# Fitting a minibinder to a NUDIX protein

How do you grip a surface that mixes exposed backbone, oily side chains and charges of both signs? Backbone needs hydrogen-bond partners, hydrocarbon tends to hide from water, and charges resist burial. That is the problem posed by our target, a NUDIX domain-containing protein from Bacillaceae.

Here is the target: MRNRSSVVLKENIKVLLIQRIRDDLIYYVYPGGGIEMGEILKLQLKREAFEELGVEINVNECMLEVAFNGTQYFFRSEIIAGIVGTGEGEEYIDETRDRGMYLPMWVNID

And here is our starting 70-residue minibinder: EEVEVLRVRASPSATVAEVREILVVVAAKIDPRLAEALRTSRETRRGIGELLRSNPGRRRTIELRLRRAQ

Folding the sequences together gives this model.
């Protein structure tokens, strides 16, 4: 089962993405994770935002569902505390392949 | 050319730019050529606009048929 839930954090004309590098491939994802059984989805997304970005968020409406070999859900959200990428600097550890490159970045959408 | 089909439902509150960027990210995980085609397609922008004009109390589903860029 390949269902995923993500948050869309937008400031002006930019959205927050996470750049990942795996096996020499660079790709981007919206912050989030696989849907976990037994956990309220909005609470899961708040936990994941804190773990991945170092921020506290409000999770609002589901703004987009995309179905292709599973379904990905995207929730409009807003940062209410914290600064992206400022918590545990060493969480961006640059040495292990299992960790991969993990880089939050603001991307212009227009 | 191969065609991939994404089935999409959007909240009326979403903008064309927001939806397009999400779709580009999703498509890139499938094939970067699909993402590039989606980024430049006027037909896709128009389809997203139509999706977003749905009845406020009702979400609409559309199918986006994507051809890989050359």
């Amino acid at each position: 089962m390949r269902n995923r839930s993500s948050v869309v954090l937008k400031e002006n004309i930019k959205v927050l993405l996470i750049q990942r590098i795996r096996d020499d491939l660079i790709y981007y994802v919206y912050p989030g994770g696989g849907i976990e059984m037994g956990e309220i989805l909005k609470l899961q997304l708040k936990r994941e935002a804190f773990e991945e970005l170092g921020v506290e968020i409000n999770v609002n409406e589901c703004m987009l569902e995309v179905a292709f070999n599973g379904t990905q859900y995207f929730f409009r959200s807003e940062i209410i505390a914290g600064i992206v990428g400022t918590g545990e600097g060493e969480e961006y550890i640059d040495e292990t392949r299992d960790r991969g490159m993990y880089l939050p970045m603001w991307v212009n959408i227009d | 050319e191969e065609v991939e089909v994404l089935r999409v439902r959007a909240s009326p509150s979403a903008t064309v730019a927001e939806v397009r960027e999400i779709l580009v990210v999703v498509a890139a995980k499938i094939d970067p050529r699909l993402a590039e085609a989606l980024r430049t397609s006027r037909e896709t922008r128009r389809g997203i606009g139509e999706l977003l004009r749905s009845n406020p109390g009702r979400r609409r589903t559309i199918e986006l048929r994507l051809r890989r860029a050359q």

The binder's first strand pairs with the target's backbone at Glu65 and Ala67. A loop follows, and then the first helix lies across the target's Tyr30, Leu64 and Phe74. All structures and outcomes here come from computation, not from experiment. We compare each design with the parent, the best design so far.

## Alanine 10 to phenylalanine, valine 26 to glutamine

On the binder's strand, Ala10 grazes target Met63 and Leu64; on its helix, Val26 rests against target Phe74. The pair is predicted to impair binding. Phe10 meets Leu64 and Gln26 keeps Phe74, but binder Leu6 loses target Val66. A polar amide may suit this oily patch poorly, though either mutation could be responsible.

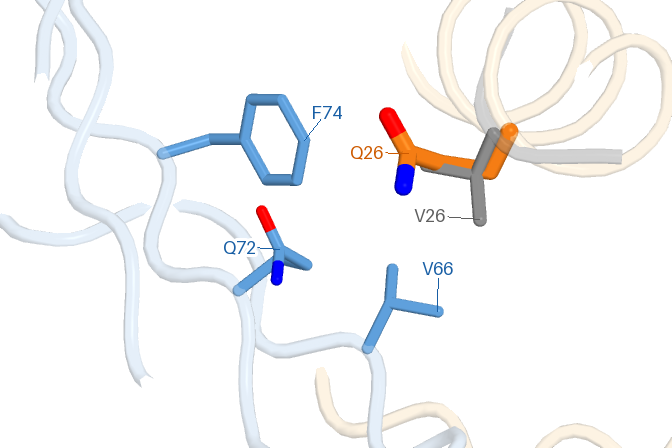
Valine 26 to glutamine near target Val66, Gln72 and Phe74, with the old side chain gray, the new orange and the target's residues blue. These views use one predicted model apiece and draw its polar contacts as dashes; the discussion ignores those that don't recur across predictions.

## Alanine 14 to valine

Now consider the binder's loop, where Ala14 brushes target Met63 and Arg76. This design underperforms in silico. Valine settles against Met63, but despite gains elsewhere, several contacts disappear, including binder Ser13's backbone hydrogen bond to Arg76. Perhaps branching distorts the loop.

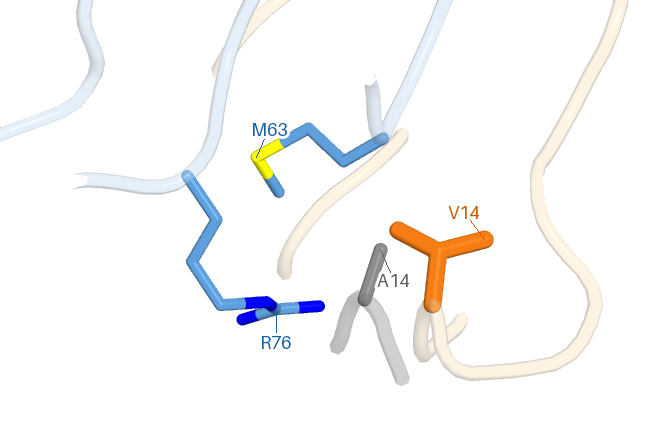
Alanine 14 to valine, beside target Met63 and Arg76.

## Serine 11 to aspartate

In the same loop, Ser11 leans on target Met63, and their backbones share a hydrogen bond. The calculation favors the mutation, giving us a new parent. Aspartate keeps both interactions but sits near target Glu61, a like charge, so the contacts don't explain the gain.

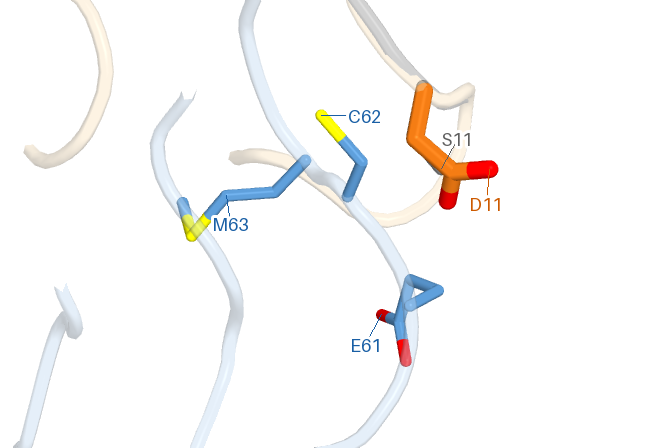
Serine 11 to aspartate, with target Glu61, Cys62 and Met63.

## Serine 13 to aspartate, glutamate 18 to glutamine

The binder's Ser13 hydrogen-bonds to target Glu61 and Arg76, while its helical Glu18 forms salt bridges with target Lys10 and Arg76. We get a far poorer predicted binder. Asp13 only skims Arg76, and Gln18 retains just a contact with target Met63. Dismantling this polar network is the likely cost.

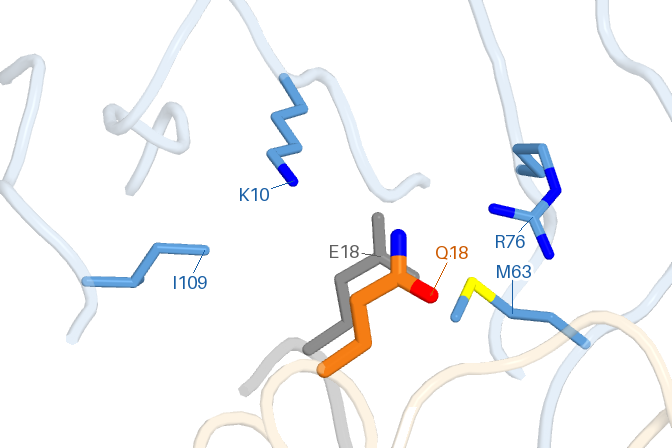
Glutamate 18 to glutamine, among target Lys10, Met63, Arg76 and Ile109.

## Alanine 17 to isoleucine, isoleucine 30 to leucine

Along the binder's helix, Ala17 touches target Ile109 and Ile30 touches target Phe68. The calculation disfavors this design. Both contacts survive, and Ile17 also reaches target Asp110, but binder Leu6 slips off target Val66. The new shapes may subtly disturb the fit.

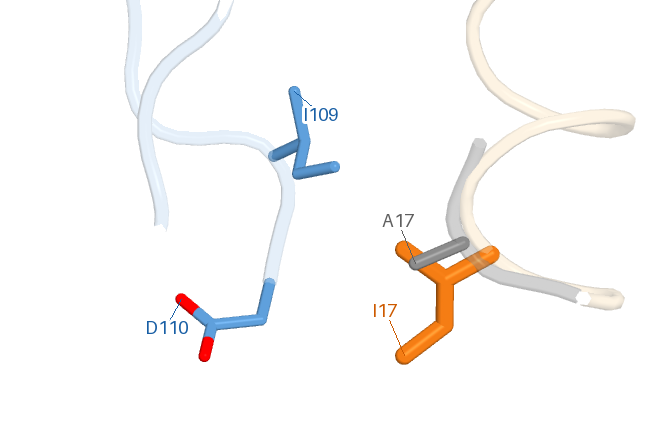
Alanine 17 to isoleucine, near target Ile109 and Asp110.

## Arginine 9 to aspartate, threonine 15 to tyrosine

The binder's strand residue Arg9 holds target Glu65 through backbone pairing, packing and a salt bridge; its loop residue Thr15 hardly reaches target Lys10. Predicted binding is much worse. No reliable bound arrangement emerges, so we can only suspect repulsion between Asp9 and Glu65, or tyrosine's bulk.

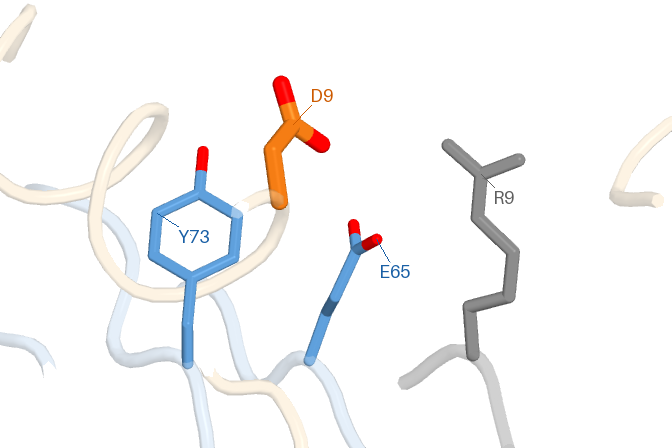
Arginine 9 to aspartate, overlaid on the parent's pose, with target Glu65 and Tyr73.

## Alanine 14 to proline

We return to binder Ala14, in light contact with target Met63 and Arg76. Proline is strongly disfavored by the calculation. It lies against Met63, but the binder shifts: Leu6 loses target Val66, and Ile22 loses target Val8. Proline's ring may restrict the loop unhelpfully.

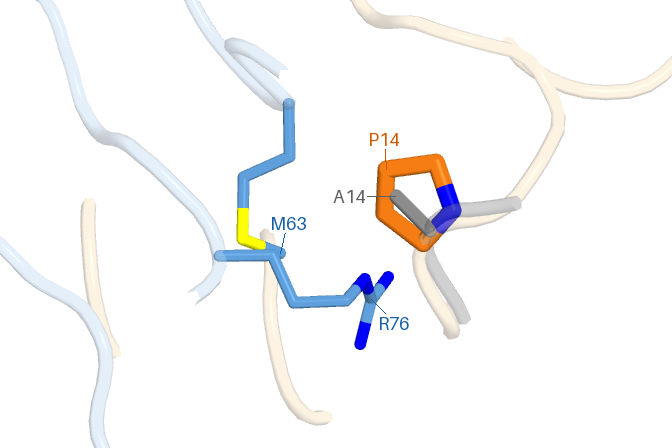
Alanine 14 to proline, beside target Met63 and Arg76.

## Valine 8 to threonine, arginine 59 to isoleucine

The binder's own Val8, on the strand, sits against target Leu64. From a later loop, Arg59 hydrogen-bonds to the backbone of target Cys62. Together the mutations are predicted to impair binding severely. Neither new residue holds a lasting contact, and the binder moves, plausibly because two anchors go at once.

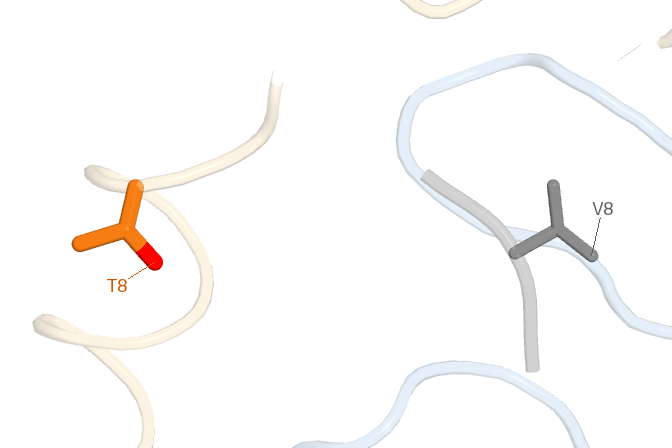
Valine 8 to threonine, with the parent overlaid on the new pose and no target residue near enough to draw.

## Alanine 14 to glutamate, lysine 29 to leucine

Binder Ala14 lies at the fringe of target Met63 and Arg76, while the helix's Lys29 contacts target Val29. In silico, this design underperforms by a wide margin. Glu14 gains a salt bridge to Arg76 and Leu29 adds target Tyr27, yet binder Ser13 trades its original hydrogen bonds for a different one to Arg76. That rearrangement may outweigh the gains.

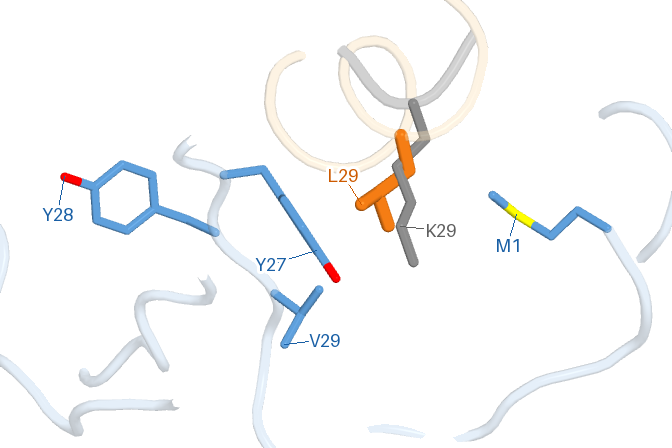
Lysine 29 to leucine, with target Met1, Tyr27, Tyr28 and Val29.

## Glutamate 4 to leucine, arginine 20 to aspartate

Early in the binder's strand, Glu4 rests on target Phe68; on the helix, Arg20 grazes target Ile109 and Asp110. The result is a poorer predicted binder. Leu4 keeps Phe68, Asp20 finds no stable partner, and binder Ala17 loses Ile109. An added negative charge may be unwelcome near Asp110.

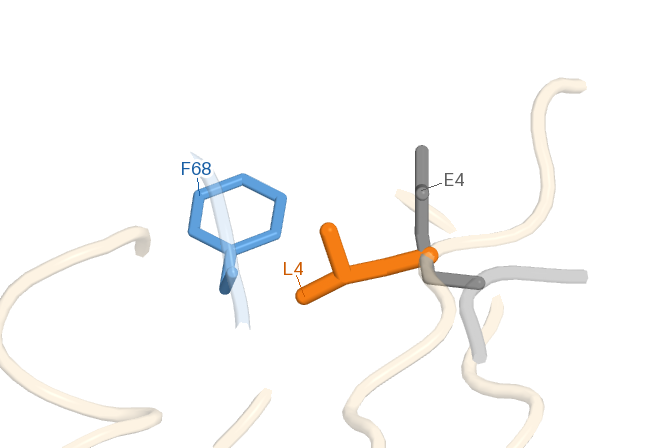
Glutamate 4 to leucine, next to target Phe68.

## Arginine 7 to glutamine, valine 19 to histidine

The binder's Arg7 pairs backbones with target Ala67, and its helical Val19 nestles against target Leu64. This design is predicted to bind far worse. It cannot be placed with confidence, but one possibility is that histidine is too large and polar for valine's niche.

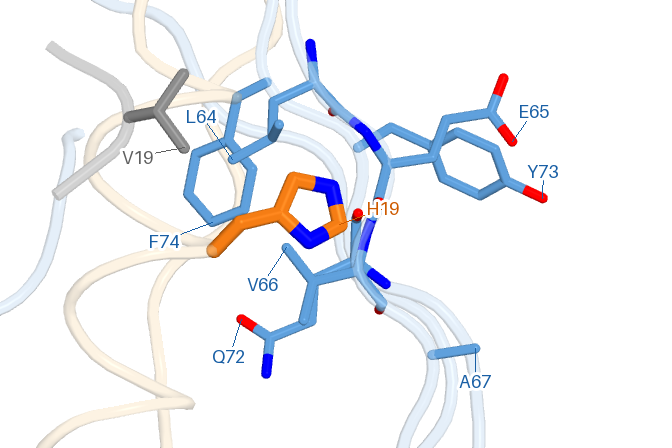
Valine 19 to histidine, overlaid on the parent's pose, with target residues including Leu64, Val66 and Phe74.

## Alanine 28 to glycine, lysine 29 to arginine

Late in the binder's helix, Ala28 has no consistent partner, and Lys29 touches target Val29. The pair is predicted to improve binding, and joins Asp11 in the parent. Gly28 also lacks a partner, Arg29 lies against target Tyr27, and binder Arg59 regains a salt bridge with target Glu65. Arginine's flat guanidinium group may suit the aromatic ring, but we cannot separate the two mutations.

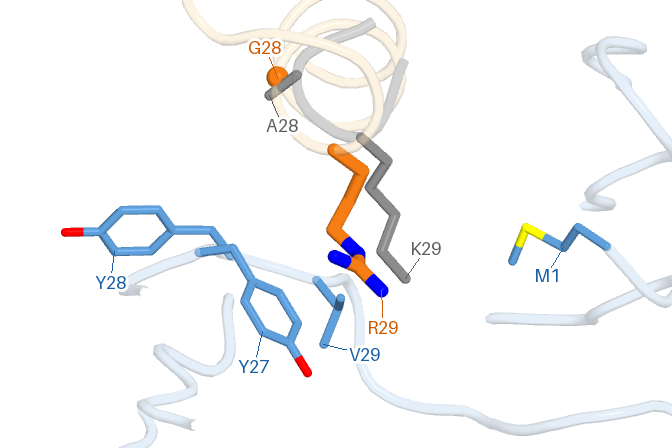
Lysine 29 to arginine and alanine 28 to glycine, with target Met1, Tyr27, Tyr28 and Val29.

## Glutamate 21 to asparagine, valine 25 to serine

Mid-helix, binder Glu21 contacts target Ile109, and Val25 fits against target Leu17, Val29 and Tyr30. The design underperforms the parent in silico. Asn21 hydrogen-bonds to Tyr30, and Ser25 to the backbone of target Tyr28, but serine loses Leu17 and Val29. The new bonds may not repay the lost packing.

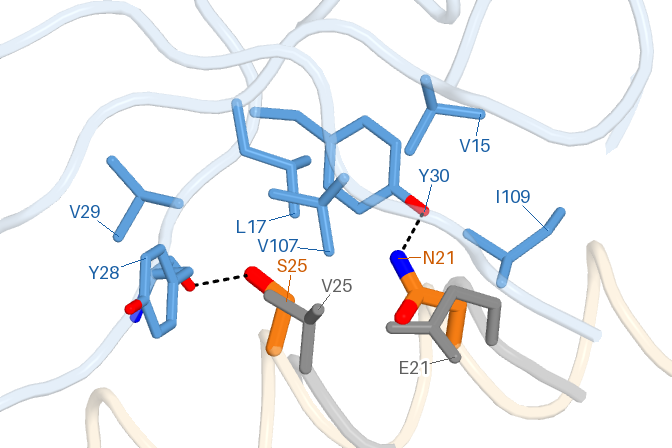
Valine 25 to serine and glutamate 21 to asparagine, with target residues including Leu17, Tyr28, Tyr30 and Ile109.

## Valine 5 to isoleucine, valine 25 to serine

The binder's strand residue Val5 skims target Ala67 and Phe68, while Val25 occupies its hydrophobic patch. This combination is disfavored by the calculation. Ile5 stays peripheral, Ser25 again exchanges packing for a hydrogen bond, and binder Arg29 leaves target Tyr27. Looser helix packing is a plausible cause.

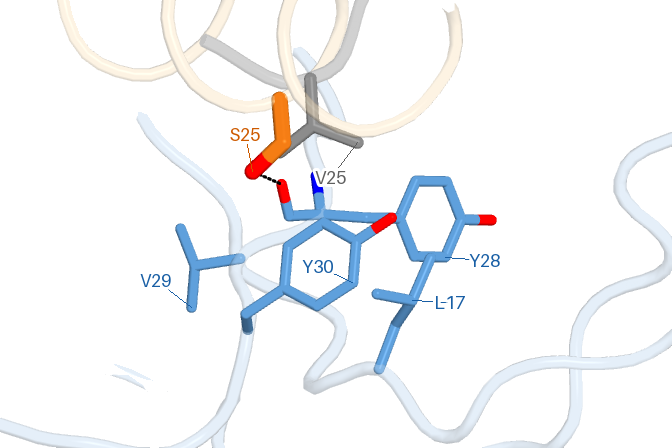
Valine 25 to serine, near target Leu17, Tyr28, Val29 and Tyr30.

## Alanine 17 to serine, valine 25 to serine

In the parent, Ala17 meets target Ile109, and Val25 covers target Leu17, Val29 and Tyr30. Binding is predicted to worsen. Ser17 keeps Ile109, while Ser25 makes the same exchange. All three Ser25 designs also separate binder Ile22 from target Val8, so suspicion falls on the shared mutation, though it is never tested alone.

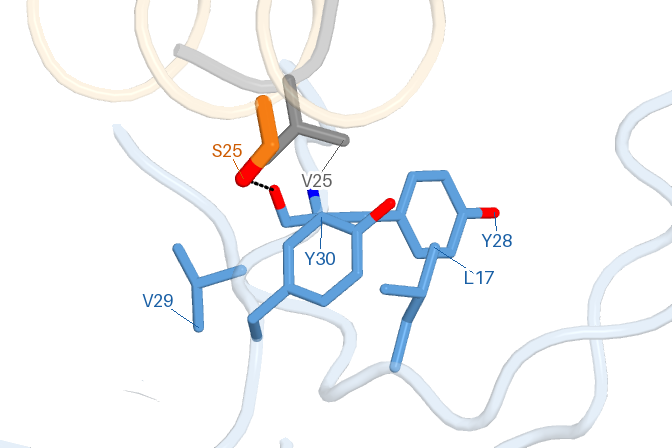
Valine 25 to serine, with target Leu17, Tyr28, Val29 and Tyr30.

## Aspartate 11 to serine

Binder Asp11 pairs with target Met63, close to the negative charge of target Glu61. Restoring serine gives a poorer predicted binder, so aspartate stays. The Met63 contacts persist, while binder Glu18 loses target Lys10. Aspartate might help position the helix, but the starting design has that salt bridge with serine, so the reason remains uncertain.

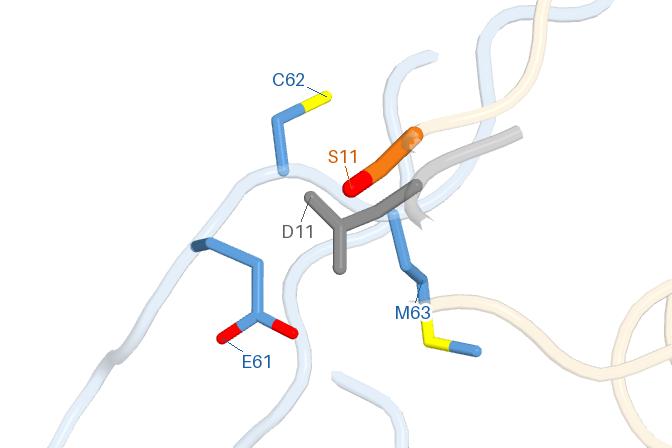
Aspartate 11 to serine, beside target Glu61, Cys62 and Met63.

## What this target asks for

The best design carries serine 11 to aspartate, alanine 28 to glycine and lysine 29 to arginine. It outperforms the start in silico, with a confidently modelled interface.

Here is its sequence: EEVEVLRVRADPSATVAEVREILVVVAGRIDPRLAEALRTSRETRRGIGELLRSNPGRRRTIELRLRRAQ

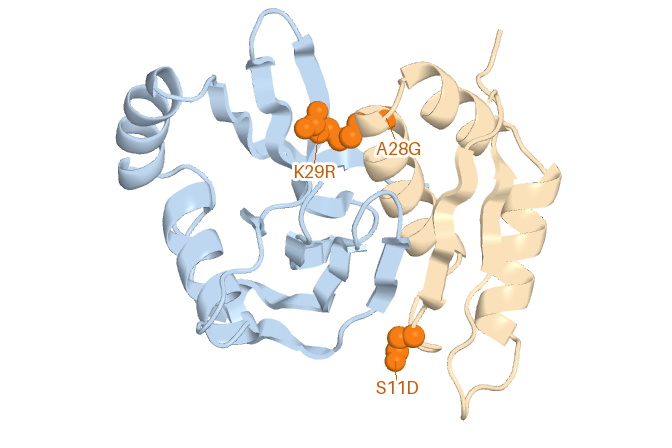
The final complex, with the target pale blue, the binder pale orange and side chains that differ from the start as orange spheres.

So what do the predictions favor? They favor backbone pairing from binder positions 7, 9 and 11 to target Ala67, Glu65 and Met63. Beside it, they favor hydrophobic side chains at binder positions 6, 8, 19, 22, 23, 25, 26 and 30, covering the target's oily face.

Around that core, the preferred binder has Arg9 and Arg59 facing target Glu65, Ser13 bonded to target Glu61 and Arg76, and Glu18 bridging target Lys10 and Arg76. It has aspartate at 11, a small alanine at 14, and Gly28 together with Arg29.

The predictions discourage larger residues at binder position 14. They also caution against polar substitutions in the core and against removing its flanking salt bridges, although that evidence comes from paired mutations. An extra hydrogen bond or salt bridge need not improve predicted binding when existing contacts are lost along the way.